# Shaping a minibinder against YdaF

A tryptophan sits in a loop just beyond a strand of our target, the putative ribosomal N-acetyltransferase YdaF from Calidithermus roseus. That loop, that strand and a nearby helix form the site for a 64-residue minibinder. All structures and binding effects here are computed, and only experiments could confirm them.

Here is the target: MEVGGKAVGWIALLVDWQNQIAEIATWLGRPYWSSGVNREAKSLVLDYGFGSLNLQRIESITHVENIKAQRGLEKLGFVREGVLRRYRKVKGWHWDMVMYSLLPEEWWQRQGS

And here is our starting binder: SRLRRRFERAVRILRRVMRRRGITRESRSPRRNPYRVIALPLSALLEDAGDDEIEAAIADILAN

The predicted pose of the binder on its target:
Amino acid sequence: MEVGGKAVGWIALLVDWQNQIAEIATWLGRPYWSSGVNREAKSLVLDYGFGSLNLQRIESITHVENIKAQRGLEKLGFVREGVLRRYRKVKGWHWDMVMYSLLPEEWWQRQGS
Amino acid sequence: SRLRRRFERAVRILRRVMRRRGITRESRSPRRNPYRVIALPLSALLEDAGDDEIEAAIADILAN
């Protein structure tokens, strides 16, 4: 997806305001796939979500086979909650996903370390 | 850092666009509450994009 005439990637919070939770999600164009900027961008979004938006939980859901994404989430302090069986339909198949979550006190404690 | 400064700038632009369009947390319809999705173009974080360029990118997201 191109927006504003630039090649393309997004980082987003998909917010449920009633429950004060969000899913953090990224869509990265190929130039950004292997850069460490994804972790830094996620850190800034977490600061914003927990700080400015006062979210009580931020979650991230990734494919069970995407070990790199899982390790990246764990390095940010996300906690693995478990496998969501057949949670997402992709190209005609229902994929198992892994739920990760992070709470504001866990994030602030990590930033203070 | 340069990335943190760019992020903060992009968030300010996002808030300004949302305010001008009347988008608030009180919007009741999920299809009519784009504040539910808070999205920033990575170009705004990774490149020296101008304010108008960032605003246009955000406006395109909110129009959909």
């Amino acid at each position: 997806m191109e927006v504003g005439g630039k090649a393309v990637g997004w980082i987003a919070l998909l917010v449920d305001w009633q429950n004060q939770i969000a899913e953090i999600a990224t869509w990265l164009g190929r130039p950004y796939w292997s850069s460490g900027v994804n972790r830094e961008a996620k850190s800034l979004v977490l600061d914003y979500g927990f700080g400015s938006l006062n979210l009580q939980r931020i979650e991230s859901i990734t494919h069970v086979e995407n070990i790199k994404a899982q390790r990246g989430l764990e390095k940010l302090g996300f906690v693995r909650e478990g496998v969501l069986r057949r949670y997402r339909k992709v190209k005609g198949w229902h994929w198992d996903m892994v739920m990760y979550s992070l709470l504001p006190e866990e994030w602030w404690q990590r930033q203070g370390s | 850092s340069r990335l943190r400064r760019r992020f903060e700038r992009a968030v300010r632009i996002l808030r300004r666009v949302m305010r001008r369009r009347g988008i608030t947390r009180e919007s009741r319809s999920p299809r009519r509450n784009p504040y539910r999705v808070i999205a920033l173009p990575l170009s705004a974080l990774l490149e020296d994009a101008g304010d108008d360029e960032i605003e246009a990118a955000i406006a395109d997201i909110l129009a959909n």

The binder's first helix rests on target E40, L44, V45 and Y48, while its strand pairs with the target's from G9 to V15. Each variant is made from, and compared with, the best design so far, which we call the template.

## R15L and I38P

Binder R15, in the first helix, hydrogen-bonds to target Y48; strand residue I38 pairs with target L13 and touches L53. The predicted effect is neutral, and the template stays. The variant cannot be placed reliably, so contacts offer no explanation.

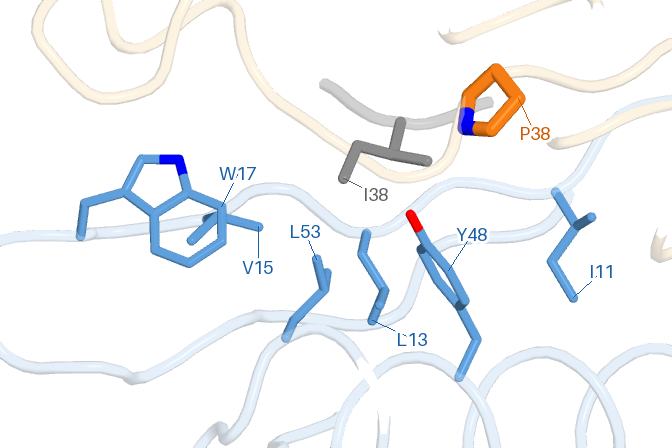
I38P near target L13 and L53, with the old side chain gray, the new one orange and target residues blue. These views use one predicted model apiece and draw its polar contacts as dashes; the description keeps to bonds found in a majority of the models.

## L3A and E53Q

Binder L3, in the first helix, leans on target E40 and L44; E53, in the third, grazes target K6. These substitutions leave the prediction essentially unchanged. Alanine hardly reaches those partners and glutamine makes no lasting contact, suggesting that neither original contact is essential.

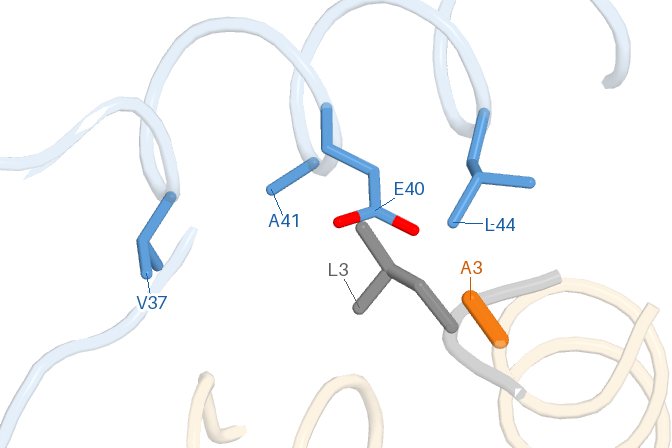
L3A beside target E40 and L44.

## R15L, R25M and A56L

Binder R15 bonds to target Y48, loop residue R25 lies against target W17, and third-helix A56 has no regular partner. The predicted effect is neutral. L15 only brushes target Y48, M25 makes a backbone hydrogen bond to W17, and L56 stays unengaged. The bond to Y48 looks dispensable.

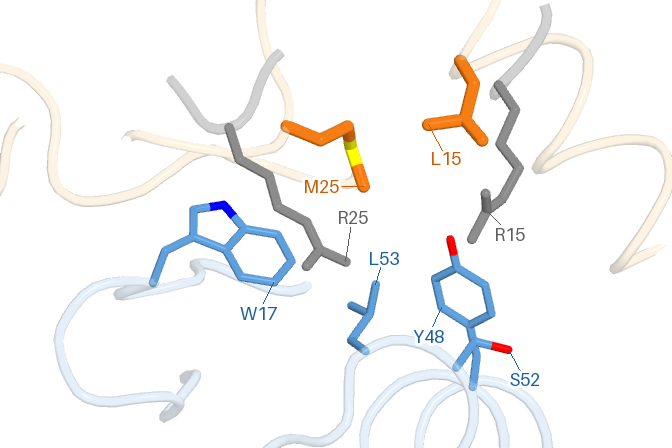
R25M and R15L with target W17 and Y48.

## L40V, L46N and A57M

Binder strand residue L40 pairs with target I11, second-helix L46 touches target Y32 and V37, and third-helix A57 is unengaged. We see no appreciable predicted effect. Valine keeps the pairing, N46 merely grazes target V37, and M57 finds no partner. A new contact between binder I38 and target Y48 may compensate.

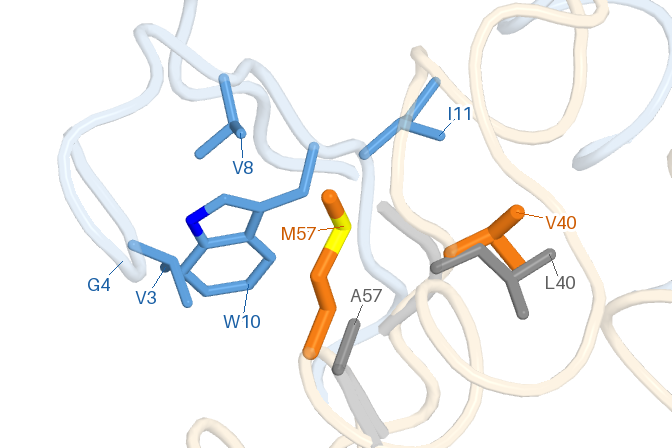
L40V and A57M with target W10 and I11.

## R4L and F7L

In the first helix, R4 touches target L44 and forms a salt bridge with D47, while F7 covers target L44, V45 and Y48. The predicted effect is negative, so we keep the template. No dependable pose emerges; losing the charge, the broad ring or both may unseat the helix.

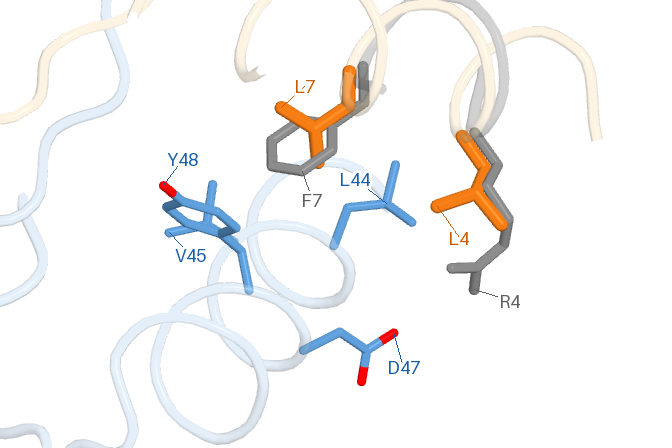
F7L and R4L facing target L44, V45, D47 and Y48.

## L3I and I38L

Binder L3 contacts target E40 and L44; I38 pairs with target L13 and touches L53. Here the predicted effect is positive, and both substitutions enter the template. I3 retains E40, while L38 keeps its pairing and nestles against target L13, V45 and Y48. Neighboring backbone bonds also rearrange. Leucine may better bridge the target's strand and helix, though neither substitution is tested alone.

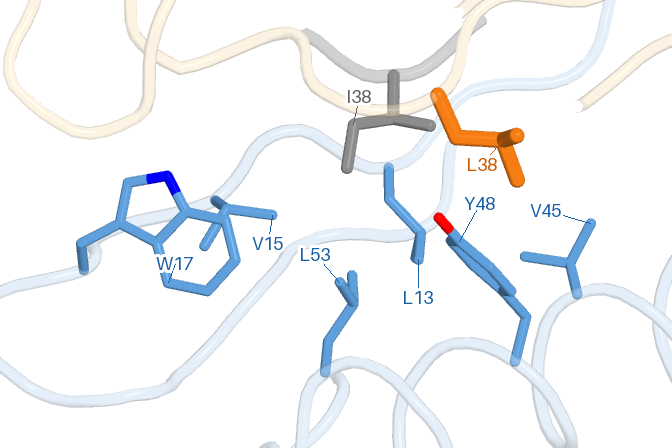
I38L among target L13, V45, Y48 and L53.

## V37Q, L38R and E47D

Binder V37 and L38 both pair with target L13, and between them touch V15, W17, V45, Y48 and L53. Binder loop residue E47 forms a salt bridge with target K6. The predicted effect is strongly negative, and we discard the variant. Its placement is uncertain, but polar side chains probably suit this hydrophobic patch poorly.

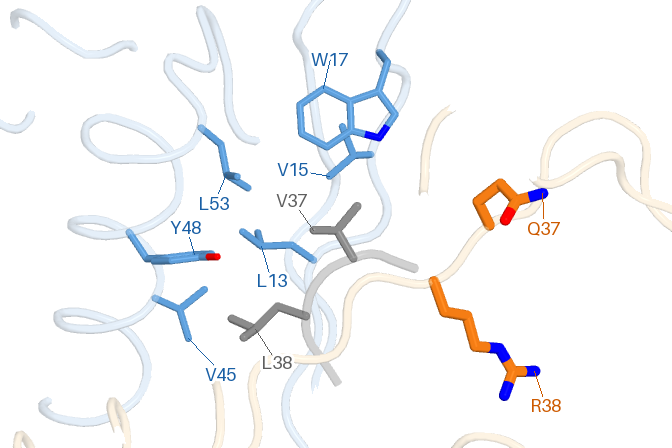
V37Q and L38R, laid onto the earlier design's pose, near target L13, W17 and Y48.

## N33G and L46E

Binder loop residue N33 has no stable partner, and L46 rests on target Y32 and V37. With a neutral predicted effect, the template stands. G33 remains free, while E46 keeps both contacts and hydrogen-bonds to Y32. Glutamate's carbon stem may stand in for leucine.

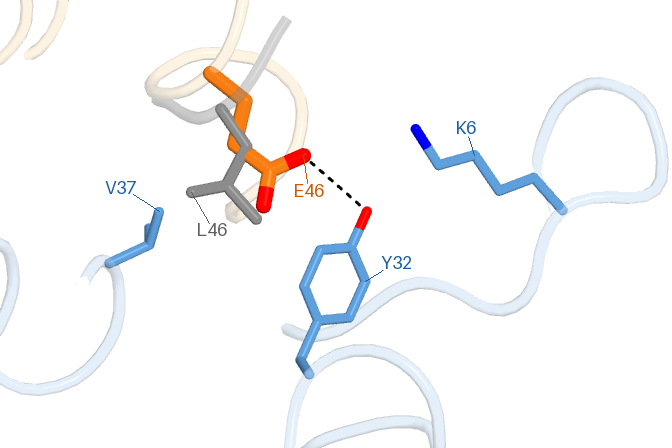
L46E beside target Y32 and V37.

## R36L and L42F

Binder strand residue R36 touches target L14. In the second helix, L42 bonds to target G9's backbone and contacts W10, I11 and L28. The predicted effect is neutral. Those contacts persist and phenylalanine also reaches target A41, so extra bulk seems tolerated without reward.

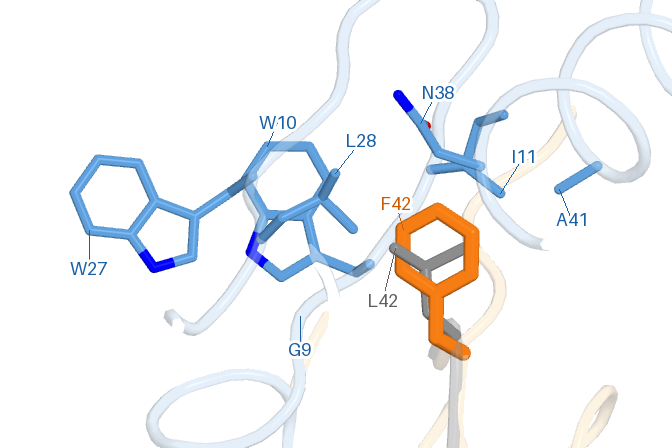
L42F among target W10, I11, L28 and A41.

## P34R and R36V

Binder P34, in the loop before the strand, makes no lasting contact; R36 rests on target L14. This pair has a positive predicted effect and is carried forward. V36 keeps L14, while R34 lies along target L14, V15 and D16 and forms salt bridges with E23 and E59. Matching that acidic pair is the likeliest reason, although valine may contribute.

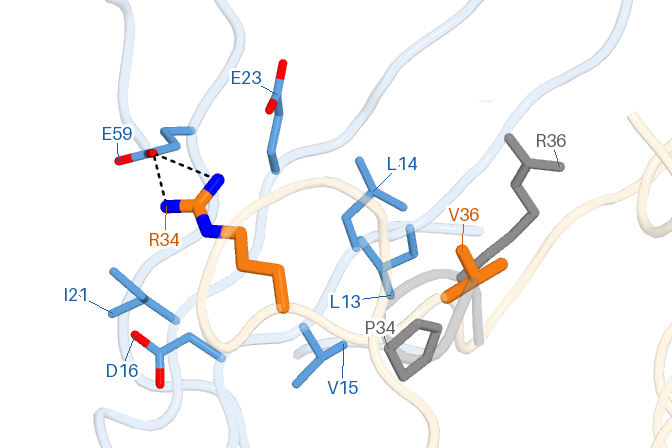
P34R and R36V near target L14, E23 and E59, with the old binder laid onto the new pose.

## R31D, L42I and E53L

Binder loop residue R31 forms a salt bridge with target E23, close to like-charged R88. L42 contacts target G9 through I11 and Y32, and E53 now pairs with target K6. The predicted effect is negative; the template stays. Both salt bridges vanish and I42 misses Y32, and any of these losses could matter.

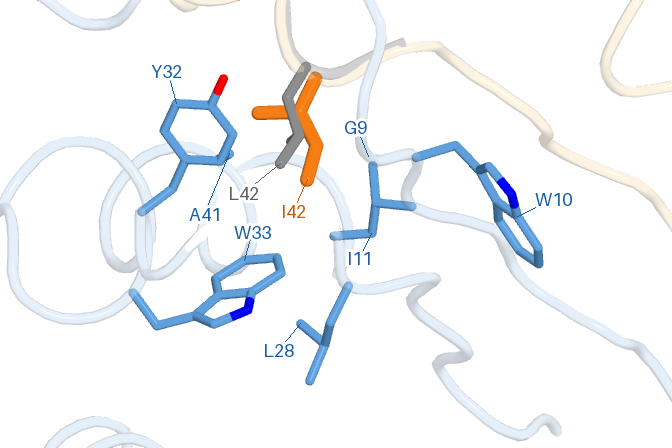
L42I near target W10, I11 and Y32.

## L14N, V36I and S43A

The binder's own L14, in the first helix, is unengaged. V36 touches target L14, and second-helix S43 skims target K6, A7 and Y32. A positive predicted effect makes this the template. I36 still touches target L14, while N14 and A43 have no steady partners. Some packing elsewhere is lost, so contacts do not explain the gain.

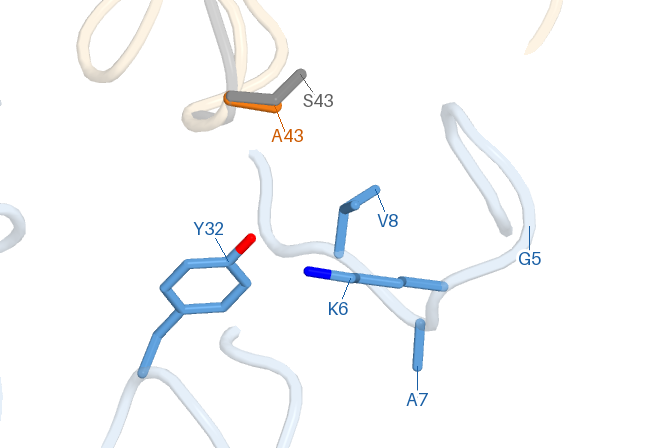
S43A near target K6, A7 and Y32.

## R25P, L46E and D60E

Binder R25 touches target W17, L46 touches target Y32 and V37, and third-helix D60 grazes target E2. The predicted effect is negative, and the template is retained. P25 keeps W17, but E46 loses Y32 and E60 is unengaged. Binder L38 and L42 also lose packing, which may account for the decline.

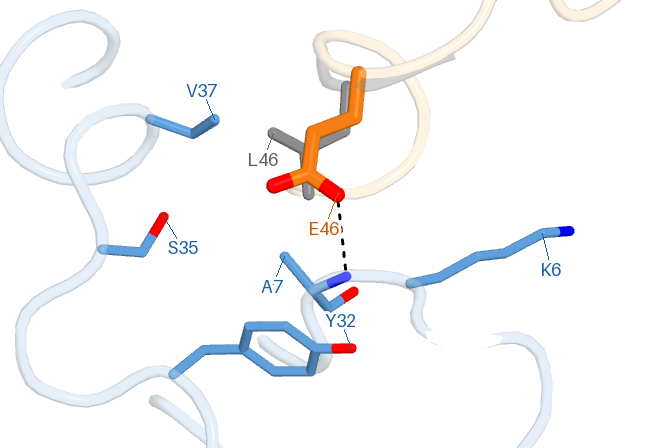
L46E with target Y32, S35 and V37.

## L40T and P41I

At the end of the binder's strand, L40 pairs with target I11 and P41 brushes target G9 and W10. The predicted effect is large and negative, so neither substitution stays. Both new residues make only glancing contact, the pose shifts, and salt bridges to target D47 and E23 disappear. Losing the I11 pairing may dislodge the wider interface.

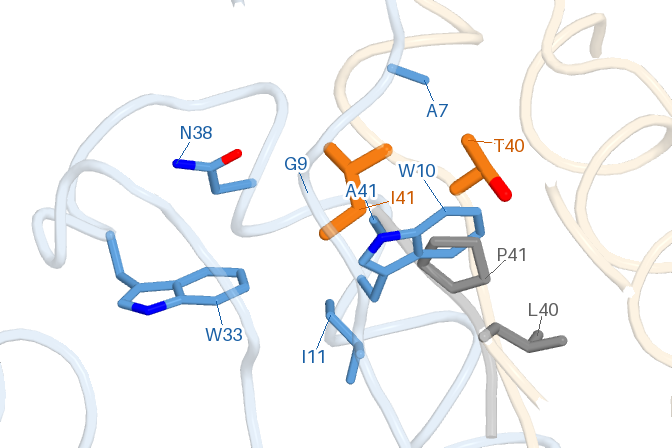
P41I and L40T near target G9, W10 and I11, with the old binder laid onto the new pose.

## R34K, I36P and L45M

Binder R34 bridges target E23 and E59, I36 touches target L14, and second-helix L45 touches target A41. Together the substitutions have a negative predicted effect and are dropped. M45 keeps A41, but lysine misses E59 and proline scarcely reaches L14. Arginine's broader charged group probably spans two acids better, and proline generally fits strands poorly.

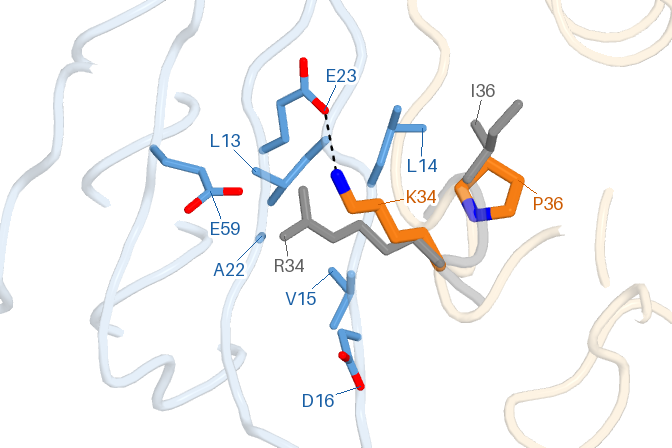
R34K and I36P with target L14, E23 and E59.

## N33G, L40I and L46E

Binder N33 now skims target V15 and D16, L40 pairs with target I11, and L46 contacts target Y32 and V37. The predicted effect is positive, and all three join the template. Their contacts persist, while binder R28 gains target W17 and L38 loses packing against L13. Isoleucine's preference for strands may help, since the other two substitutions were neutral on an earlier template.

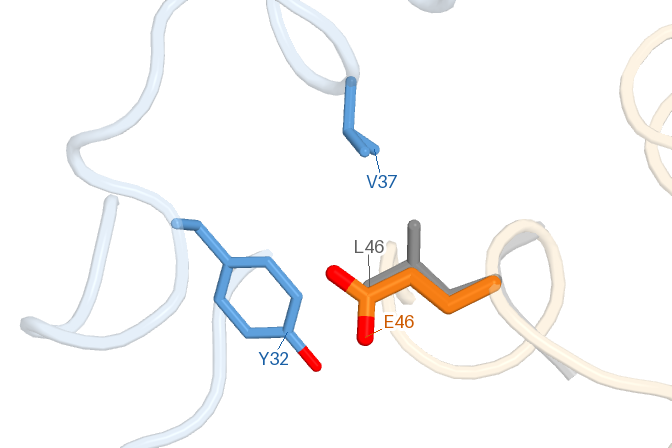
L46E against target Y32 and V37.

## A10V and R25P

Binder A10, in the first helix, is unengaged; R25 touches target W17 and L53 and bonds to S52's backbone. The predicted effect is positive, and we keep both. V10 remains unengaged and P25 makes only faint contact. Elsewhere, binder S1 bonds to target E40 and E47 to target K6, while F7 loses Y48. Proline may stiffen the loop usefully, but it also appeared in a losing variant, so any benefit seems to depend on context.

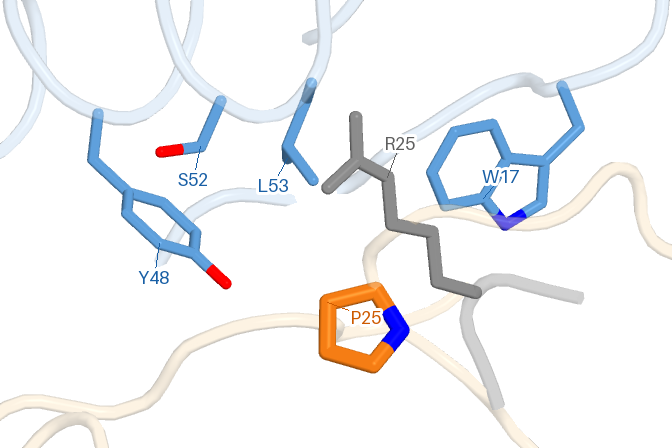
R25P near target W17, S52 and L53.

## What this target wants

That last variant is the best overall, with a strongly positive predicted effect relative to the start: SRIRRRFERVVRINRRVMRRRGITPESRSPRRGRYIVLAIPLAALEEDAGDDEIEAAIADILAN

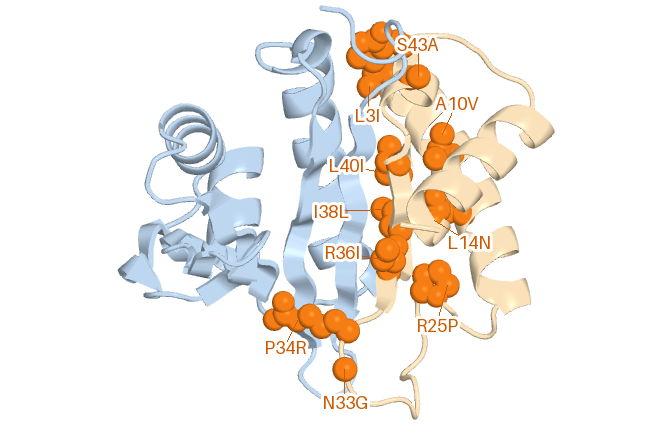
The final complex, with the target pale blue, the binder pale orange and side chains that differ from the start as orange spheres.

The predictions favor backbone pairing from binder positions 35, 37, 38, 40 and 42 to target V15, L13, I11 and G9. Along that stretch they favor hydrophobic side chains: I36 on target L14, V37 by target W17, L38 against target Y48, isoleucine at 40, and L42 on target W10 and I11.

Around this core, they favor arginine at binder position 34, facing target E23 and E59, and keeping I3, R4 and F7 against the target's helix. Position 46 can accept leucine or glutamate, depending on context.

They argue against polar residues at binder 37 and 38, changing 40 and 41 to threonine and isoleucine, pairing lysine at 34 with proline at 36, and replacing both R4 and F7 with leucine. Each of these cautions rests on substitutions made together.